The starting design was a nanobody (VHH) directed at a DUF1292 domain-containing protein from Methanobacterium, and it sat across the target's strands with all three CDRs engaged. Every structure and binding outcome described here was computed, and none was measured in an assay.

Target sequence: MDKDEFVEQISKGQENVVGVEFDENEVDVVYDVTDPDTGEYDPLVVIDTANMAHEHKINGKLLSLNFFEDGDLRCARLCLNIDILNDDDLLL

Starting design: EVQVVESGGGLVQPGGSLRLSCAASGFTFSVYNRIMAWYRQAPGNQHERVAIIFNSGRTKYPDSVKGRFTISRDNAKNTGYLQMNSLKSEDTAVYYCARVRLIPGGPRFDYYWGQGTQVTVSS

A model of the two together, with the target as the first chain:
Amino acid sequence: MDKDEFVEQISKGQENVVGVEFDENEVDVVYDVTDPDTGEYDPLVVIDTANMAHEHKINGKLLSLNFFEDGDLRCARLCLNIDILNDDDLLL
Amino acid sequence: EVQVVESGGGLVQPGGSLRLSCAASGFTFSVYNRIMAWYRQAPGNQHERVAIIFNSGRTKYPDSVKGRFTISRDNAKNTGYLQMNSLKSEDTAVYYCARVRLIPGGPRFDYYWGQGTQVTVSS
Repeated sequence: MDKDEFVEQISKGQENVVGVEFDENEVDVVYDVTDPDTGEYDPLVVIDTANMAHEHKINGKLLSLNFFEDGDLRCARLCLNIDILNDDDLLL
Repeated sequence: EVQVVESGGGLVQPGGSLRLSCAASGFTFSVYNRIMAWYRQAPGNQHERVAIIFNSGRTKYPDSVKGRFTISRDNAKNTGYLQMNSLKSEDTAVYYCARVRLIPGGPRFDYYWGQGTQVTVSS
């Protein structure tokens, strides 16, 4: 899958995706996990993010999952091995 | 070396409008991470984020400027904008454009910003 195609798909498919970055063999995806009512971490979104990270860990692709705050934002940064995005498999 | 340069500030009467611009040059920002923000600082105050636009195009504003300020970007020109309408005296501040990176190994946003542009709202 092409990097530009991946960014478009994940950003359009999930309104809570706020950032994407690539570096060599890695991709970082940042999710907004803020509870709009309290301004704190949304526990359901945090659990969903941890479950997604766990699935990637089982598949050997998870590099890290970190939560951080930036003003009124509560964020989760998921870092994965880029093998899931290798578009050379599509190009031959 | 990354450079972020704000422009478009000035003196304006209450109720007026200004459009700020933010140009980035030097190191190429990642085409994949398009997060931009505008901050302001009045004397004696902490920096306040007044607008942010995410990769998806979703925006957020604090209540103090919601409905009056609009952030936008032109990715082809590597430029961001802040349209400020219905300006009030309390909007007087130095306005900073912030470009965001996700530095490898770091858990949070890393900000690059410029020198700021002064906005003064006065009769």

Residues were numbered sequentially along each chain, not by an antibody scheme. In the binder's CDR3, Leu102 and Phe109 lay against strand residues around target Val30, and the backbone hydrogen-bonded to target Arg77. CDR2 ran alongside target Val18, CDR1 reached the helix bearing target Val7, and framework Arg49 formed salt bridges with target Asp70 and Asp72.

Trial 1 tested Phe109Ala in CDR3, where the ring rested against target Val30, Phe68, Asp70 and Cys75. Once the mutation was introduced, the nanobody was predicted to be a weaker binder. The variant could not be placed reliably on the target, but a methyl group probably left this largely hydrophobic patch uncovered.

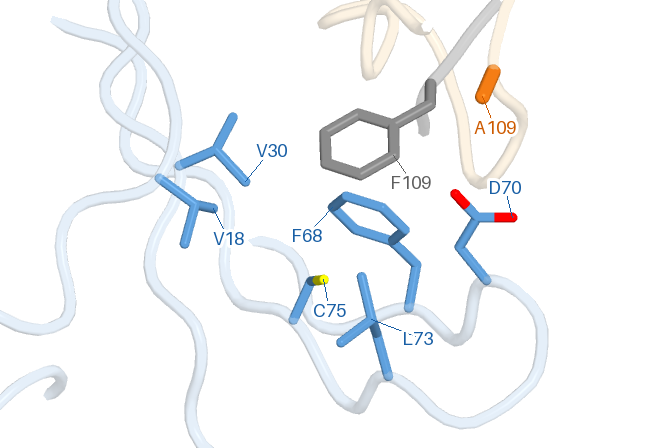
Phe109Ala is shown near target Val30, Phe68, Asp70 and Cys75, with the old side chain gray, the new one orange and target residues blue. Throughout, dashed lines are the polar contacts of just the one model drawn; the text follows the consensus of the predictions, so the two can differ.

Trial 2 combined Ser30Leu+Ile52Leu. Ser30 in CDR1 hydrogen-bonded to target Glu21, while Ile52 in CDR2 only grazed target Leu73. With this pair, predicted binding suffered greatly, and no dependable pose emerged. Leucine could not have kept serine's side-chain hydrogen bond, although the effects of the two mutations were not separated.

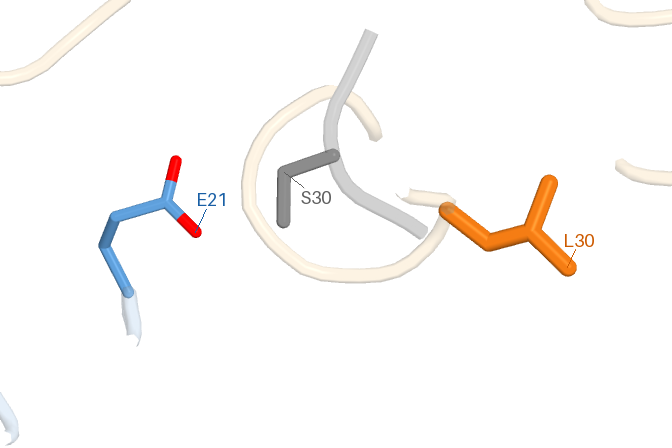
Ser30Leu is shown beside target Glu21, with the variant laid onto the earlier design's pose.

Trial 3 tested Ile52Leu+Ile103Phe, altering the marginal contact with target Leu73 and a CDR3 residue whose backbone bonded to target Arg77. Relative to the current lead, still the starting design, the pair made the modelled interaction weaker. The binding geometry was uncertain, and neither mutation could be blamed individually.

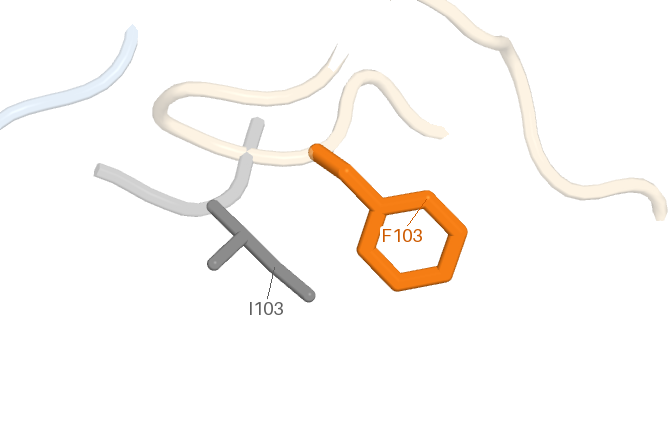
Ile103Phe is shown, with no target residue close enough to be drawn.

Trial 4 made Phe54Ile in CDR2, where phenylalanine lay against target Val18 and Leu73. With isoleucine in place, the design was expected to bind less tightly. Its contacts could not be established, but a shorter, branched side chain may have been unable to span both residues as the ring had.

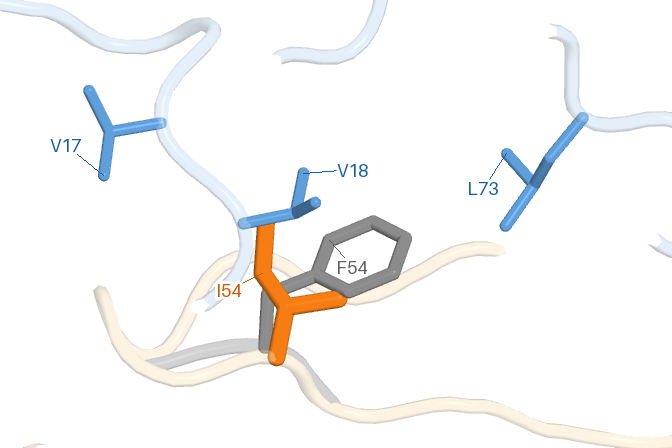
Phe54Ile is overlaid on the earlier design's pose, near target Val17, Val18 and Leu73.

Trial 5 combined Ile35Thr+Gly105Glu. Ile35 in CDR1 touched target Val18, and Gly105 in CDR3 brushed target Arg77. In this case computed binding suffered, and the complex was not modelled with confidence. Either reduced hydrophobic contact at position 35 or the loss of glycine's backbone freedom could have contributed.

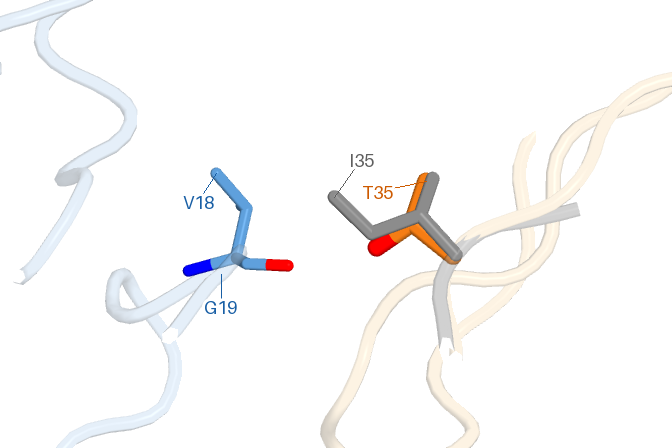
Ile35Thr is overlaid on the earlier design's pose, near target Val18 and Gly19.

Trial 6 introduced Phe109Trp at the ring contacting target Val30, Phe68, Asp70 and Cys75. Compared with the current lead, it made the predicted interaction much weaker. No reliable pose was obtained. Since both alanine and tryptophan had fared poorly, the site appeared to suit a side chain of about phenylalanine's size and shape.

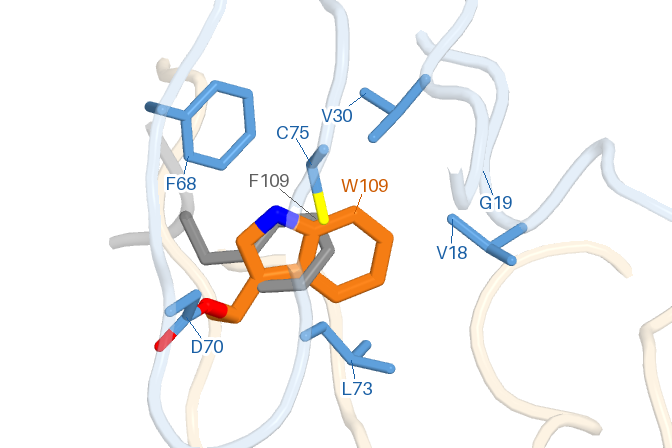
Phe109Trp is shown among target Val18, Val30, Phe68, Asp70 and Cys75.

Trial 7 tested Ile103Trp, at the residue that engaged target Arg77 through its backbone. Once tryptophan was introduced, the nanobody became a weaker binder in the prediction, with no well-defined placement. A bulky ring would have added nothing to a backbone hydrogen bond and may have disturbed the CDR3 loop.

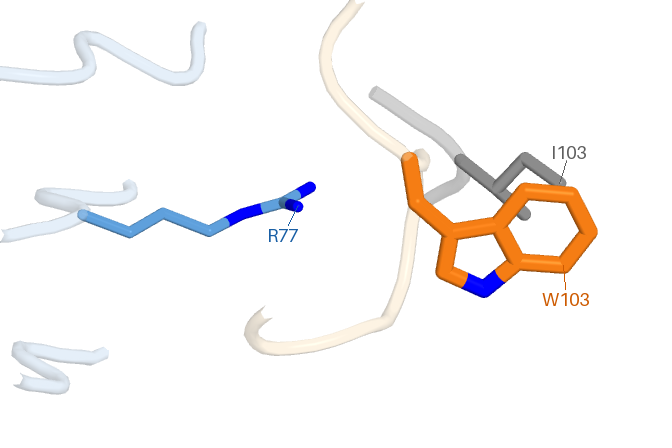
Ile103Trp is shown with target Arg77.

Trial 8 made Asn55Val in CDR2, where asparagine shared a backbone-to-backbone hydrogen bond with target Val18. With this mutation, predicted binding improved greatly, and the variant became the current lead. Val55 kept that bond and added packing against target Val18 and Gly19. Nearby, binder Phe54 gained contact with target Val17 and Asp32, and binder Ser56 bonded to the backbone of target Glu15. Valine is hydrophobic and favors an extended backbone, so it probably helped seat CDR2 along the target strand. The gain came although binder Ser30, Arg58 and Lys60 lost their polar links to target Glu21, Asp32 and Asp72, respectively.

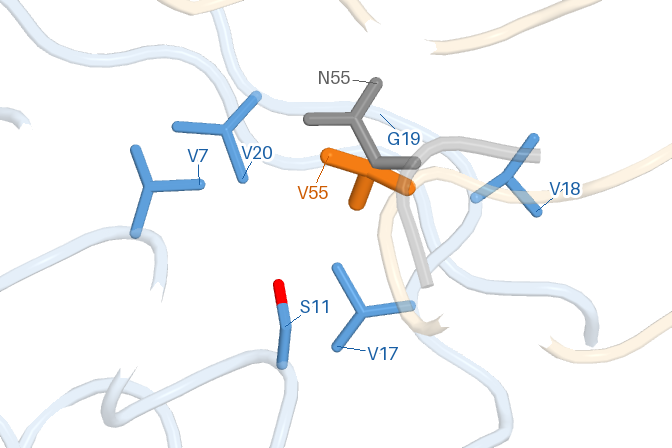
Asn55Val is shown near target Val7, Val17, Val18 and Gly19.

Trial 9 added Tyr32Ser+Ile103Ala. In the current lead, Tyr32 of CDR1 leaned on target Lys3 and Phe22, and Ile103 retained its backbone bond to target Arg77. Relative to that design, the pair made the computed interaction stronger, and both mutations were carried forward. Ser32 hydrogen-bonded to target Glu21, while Ala103 preserved the backbone bond. Binder Arg34 gained a salt bridge with target Asp4 and binder Leu102 reached target Asp28, whereas binder Pro104 left target Asp23. Smaller side chains may have let the loops settle more favorably, but neither mutation was tested alone.

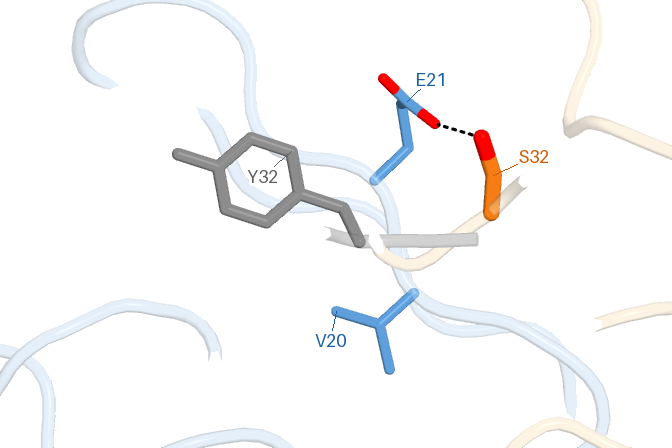
Tyr32Ser is shown near target Val20 and Glu21, with the old binder laid onto the new pose.

Trial 10 tested Ser56Gln in CDR2. The serine nestled against target Glu15 and Val17, hydrogen-bonded to both backbones, and also paired its own backbone with that of Val17. With glutamine in place, the design was predicted to be a far weaker binder. Gln56 still bonded to both backbones, but the close packing and main-chain pairing disappeared, and binder Arg49 and Phe54 also lost contacts. The longer side chain probably held CDR2 away from this target loop.

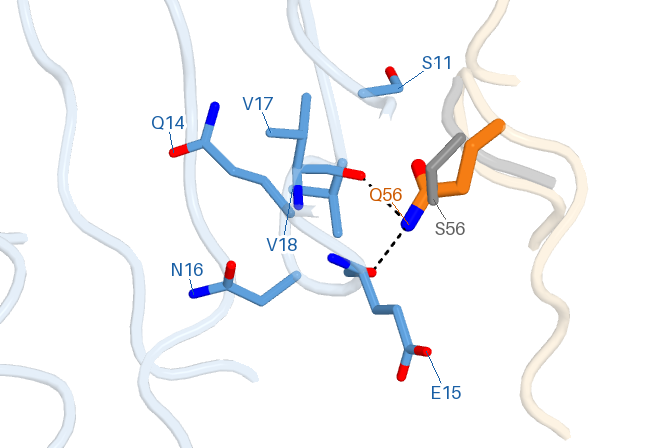
Ser56Gln is shown with target Gln14, Glu15, Asn16 and Val17.

Trial 11 made Tyr111Arg in CDR3, where tyrosine lay against target Asp70 and hydrogen-bonded to it. Here modelled binding suffered severely. Despite its complementary charge, Arg111 found no stable contact. CDR1 also lost links to target Asp4, Val7 and Glu21, although binder Arg58 regained its salt bridge with target Asp32. The rigid ring seemed to position a hydrogen-bond donor in a way that flexible arginine did not.

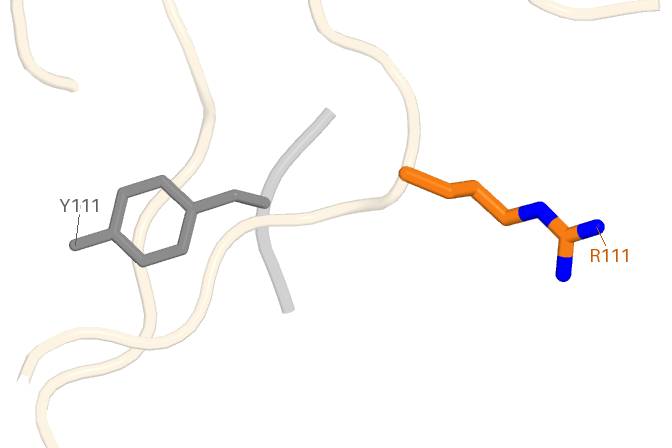
Tyr111Arg is shown with the old binder laid onto the new pose and no target residue near enough to be drawn.

Trial 12 introduced Pro107Gly in CDR3. Proline contacted target Asn66 and Phe68, and its backbone bonded to target Arg77. Against the current lead, the mutation made the predicted interaction much weaker. Gly107 only skimmed those residues, and binder Arg34 and Ile35 lost contacts. Salt bridges regained by binder Arg58 and Lys60 did not compensate. Removing the ring likely cost both packing surface and loop rigidity.

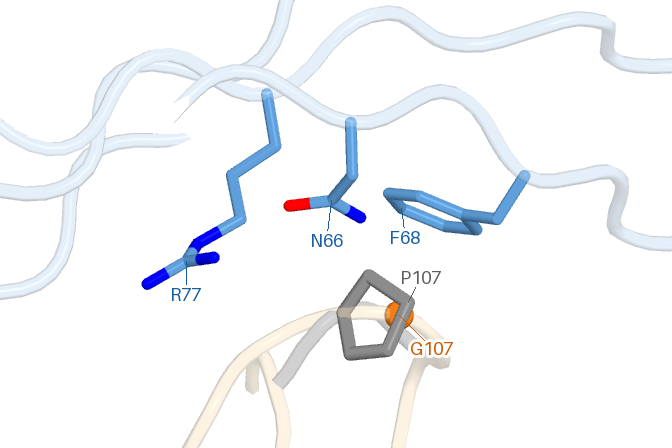
Pro107Gly is shown with target Asn66, Phe68 and Arg77.

Trial 13 tested Ser32Lys+Ala103Glu, at the residues hydrogen-bonded to target Glu21 and Arg77, respectively. Once both were introduced, the nanobody was expected to bind more weakly. Lys32 lost the Glu21 bond and scarcely reached target Asp4, and binder Val31 came away from target Val7. Glu103 kept only the backbone bond. Neither new charge formed a salt bridge, so the CDR1 losses may have gone uncompensated, though each mutation's share remained unknown.

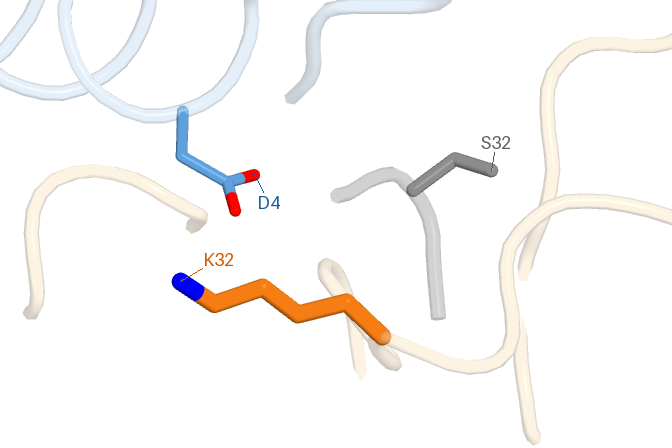
Ser32Lys is shown near target Asp4, with the old binder laid onto the new pose.

Trial 14 combined Ser56Ile+Pro107Trp, replacing the serine bonded to target Glu15 and Val17 and the proline seated on target Asn66 and Phe68. For this pair, computed binding suffered greatly, and no trustworthy pose resulted. Isoleucine lacked serine's hydroxyl and tryptophan lacked proline's backbone constraint, so either change could have been responsible.

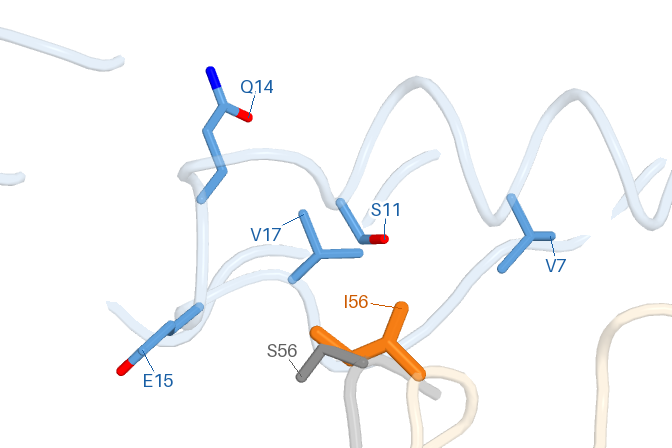
Ser56Ile is shown near target Ser11, Gln14, Glu15 and Val17.

Trial 15 made Tyr111His, again changing the residue that touched and hydrogen-bonded to target Asp70. Relative to the current lead, it made the modelled interaction far weaker. His111 held no persistent contact, and CDR1 lost the same links as with arginine. A smaller polar ring was apparently insufficient, suggesting that tyrosine's reach and shape both mattered.

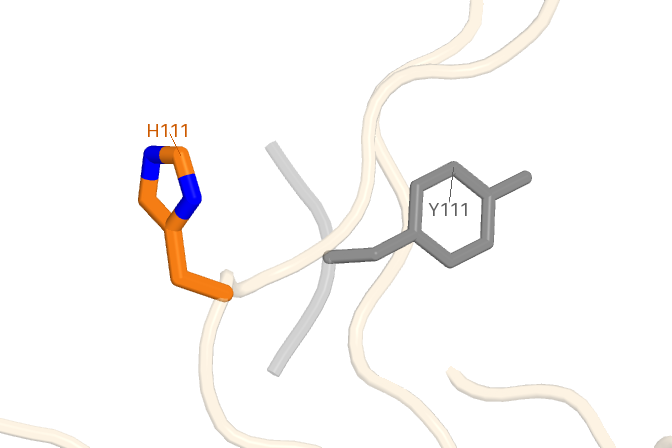
Tyr111His is shown with the old binder laid onto the new pose and no target residue within drawing range.

Trial 16 tested Arg58Tyr in CDR2. In the current lead, the arginine rested against target Glu15 and no longer paired with target Asp32. With tyrosine introduced, the nanobody was predicted to be a tighter binder, and it became the current lead. Tyr58 kept the Glu15 contact, and binder Val55 now also touched target Val7. A flat ring may have offered a steadier packing surface, although these small contact changes did not fully explain the gain.

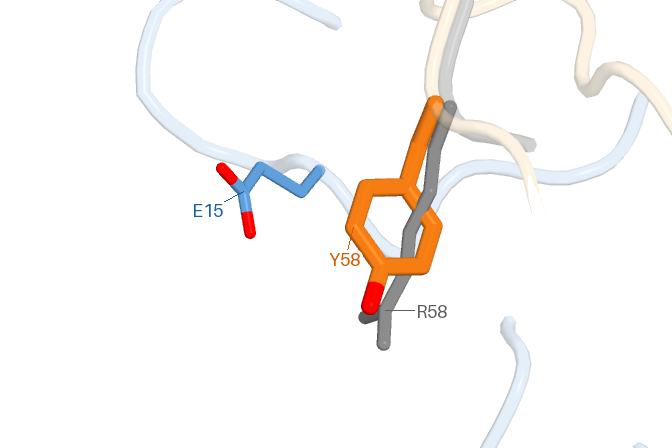
Arg58Tyr is shown beside target Glu15.

Trial 17 made Val55Leu, where valine fitted against target Val7, Val18 and Gly19 and paired with the Val18 backbone. With this substitution, predicted binding suffered sharply. Leu55 touched target Val7, Gly19 and Val20 but lost both the packing and the hydrogen bond at Val18. Leucine, like the original asparagine, branches farther from the backbone than valine, so compact shape appeared to matter alongside hydrophobicity.

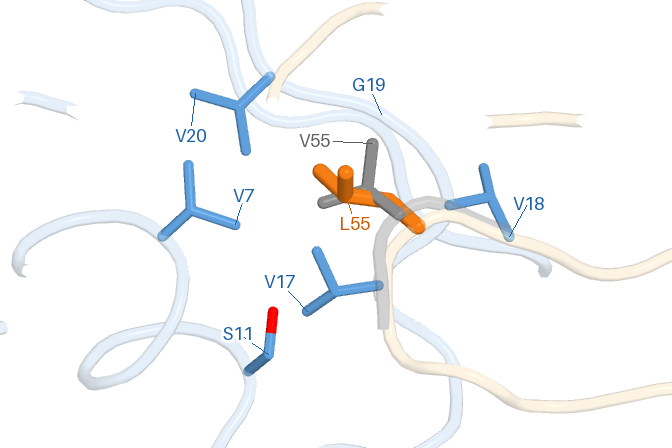
Val55Leu is shown with target Val7, Val18, Gly19 and Val20.

Trial 18 applied Phe54Ile to the current lead, in which the ring contacted target Asn16, Val17, Val18, Asp32 and Leu73. Compared with that design, the mutation made the computed interaction much weaker, and the variant's placement was uncertain. As in trial 4, isoleucine probably could not cover the ring's footprint, which had since broadened.

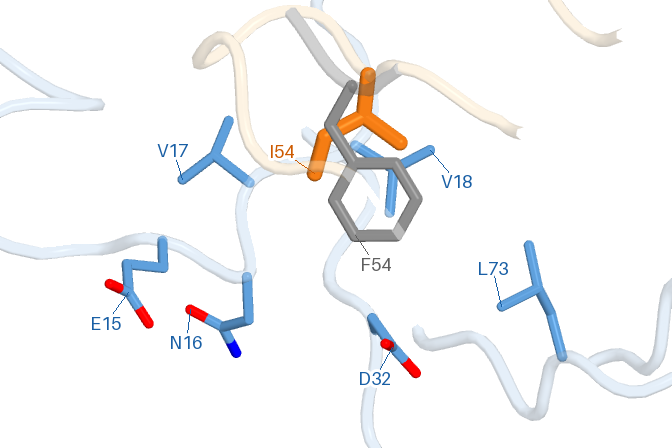
Phe54Ile is overlaid on the earlier design's pose, among target Asn16, Val17, Val18, Asp32 and Leu73.

The best design overall came from trial 16 and carried Tyr32Ser+Asn55Val+Arg58Tyr+Ile103Ala. It was predicted to bind far better than the starting design, and its interface was modelled with confidence.

Final design: EVQVVESGGGLVQPGGSLRLSCAASGFTFSVSNRIMAWYRQAPGNQHERVAIIFVSGYTKYPDSVKGRFTISRDNAKNTGYLQMNSLKSEDTAVYYCARVRLAPGGPRFDYYWGQGTQVTVSS

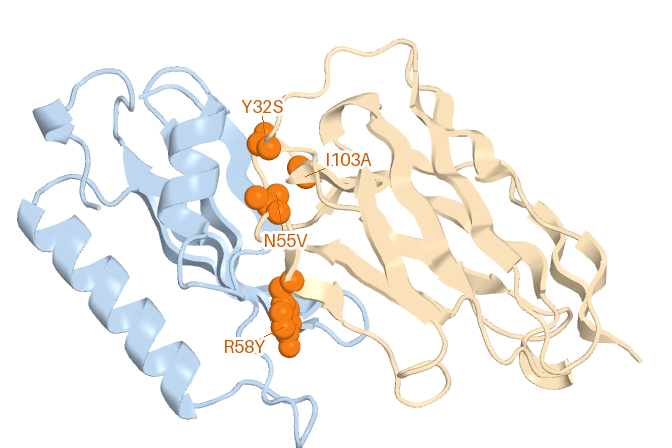
The whole final complex is shown with the target pale blue, the binder pale orange and the side chains that differ from the start as orange spheres.

Taken together, the predictions favored a binder whose CDR2 fitted closely along target Glu15 to Gly19. That fit called for an aromatic ring at binder position 54, a compact, beta-branched valine at 55 with its backbone paired to target Val18, and a small hydrogen-bonding serine at 56. Tyrosine was preferred to arginine at 58. In CDR3, the favored residues were Pro107 against target Asn66 and Phe68, Phe109 on the hydrophobic patch around target Val30 and Cys75, and Tyr111 bonded to target Asp70. Small side chains at binder positions 32 and 103 were favored as a pair. Binder Arg49 and Leu102 also carried part of the interface but were never varied.

The predictions argued against longer side chains at binder positions 55 and 56, bulky rings at 103, and a much smaller or larger residue at 109. They also disfavored every tested replacement of Phe54, Pro107 and Tyr111. Although the target was acidic, neither variant with an added lysine or arginine improved predicted binding, and close fit with intact backbone hydrogen bonds appeared to count for more than extra charge.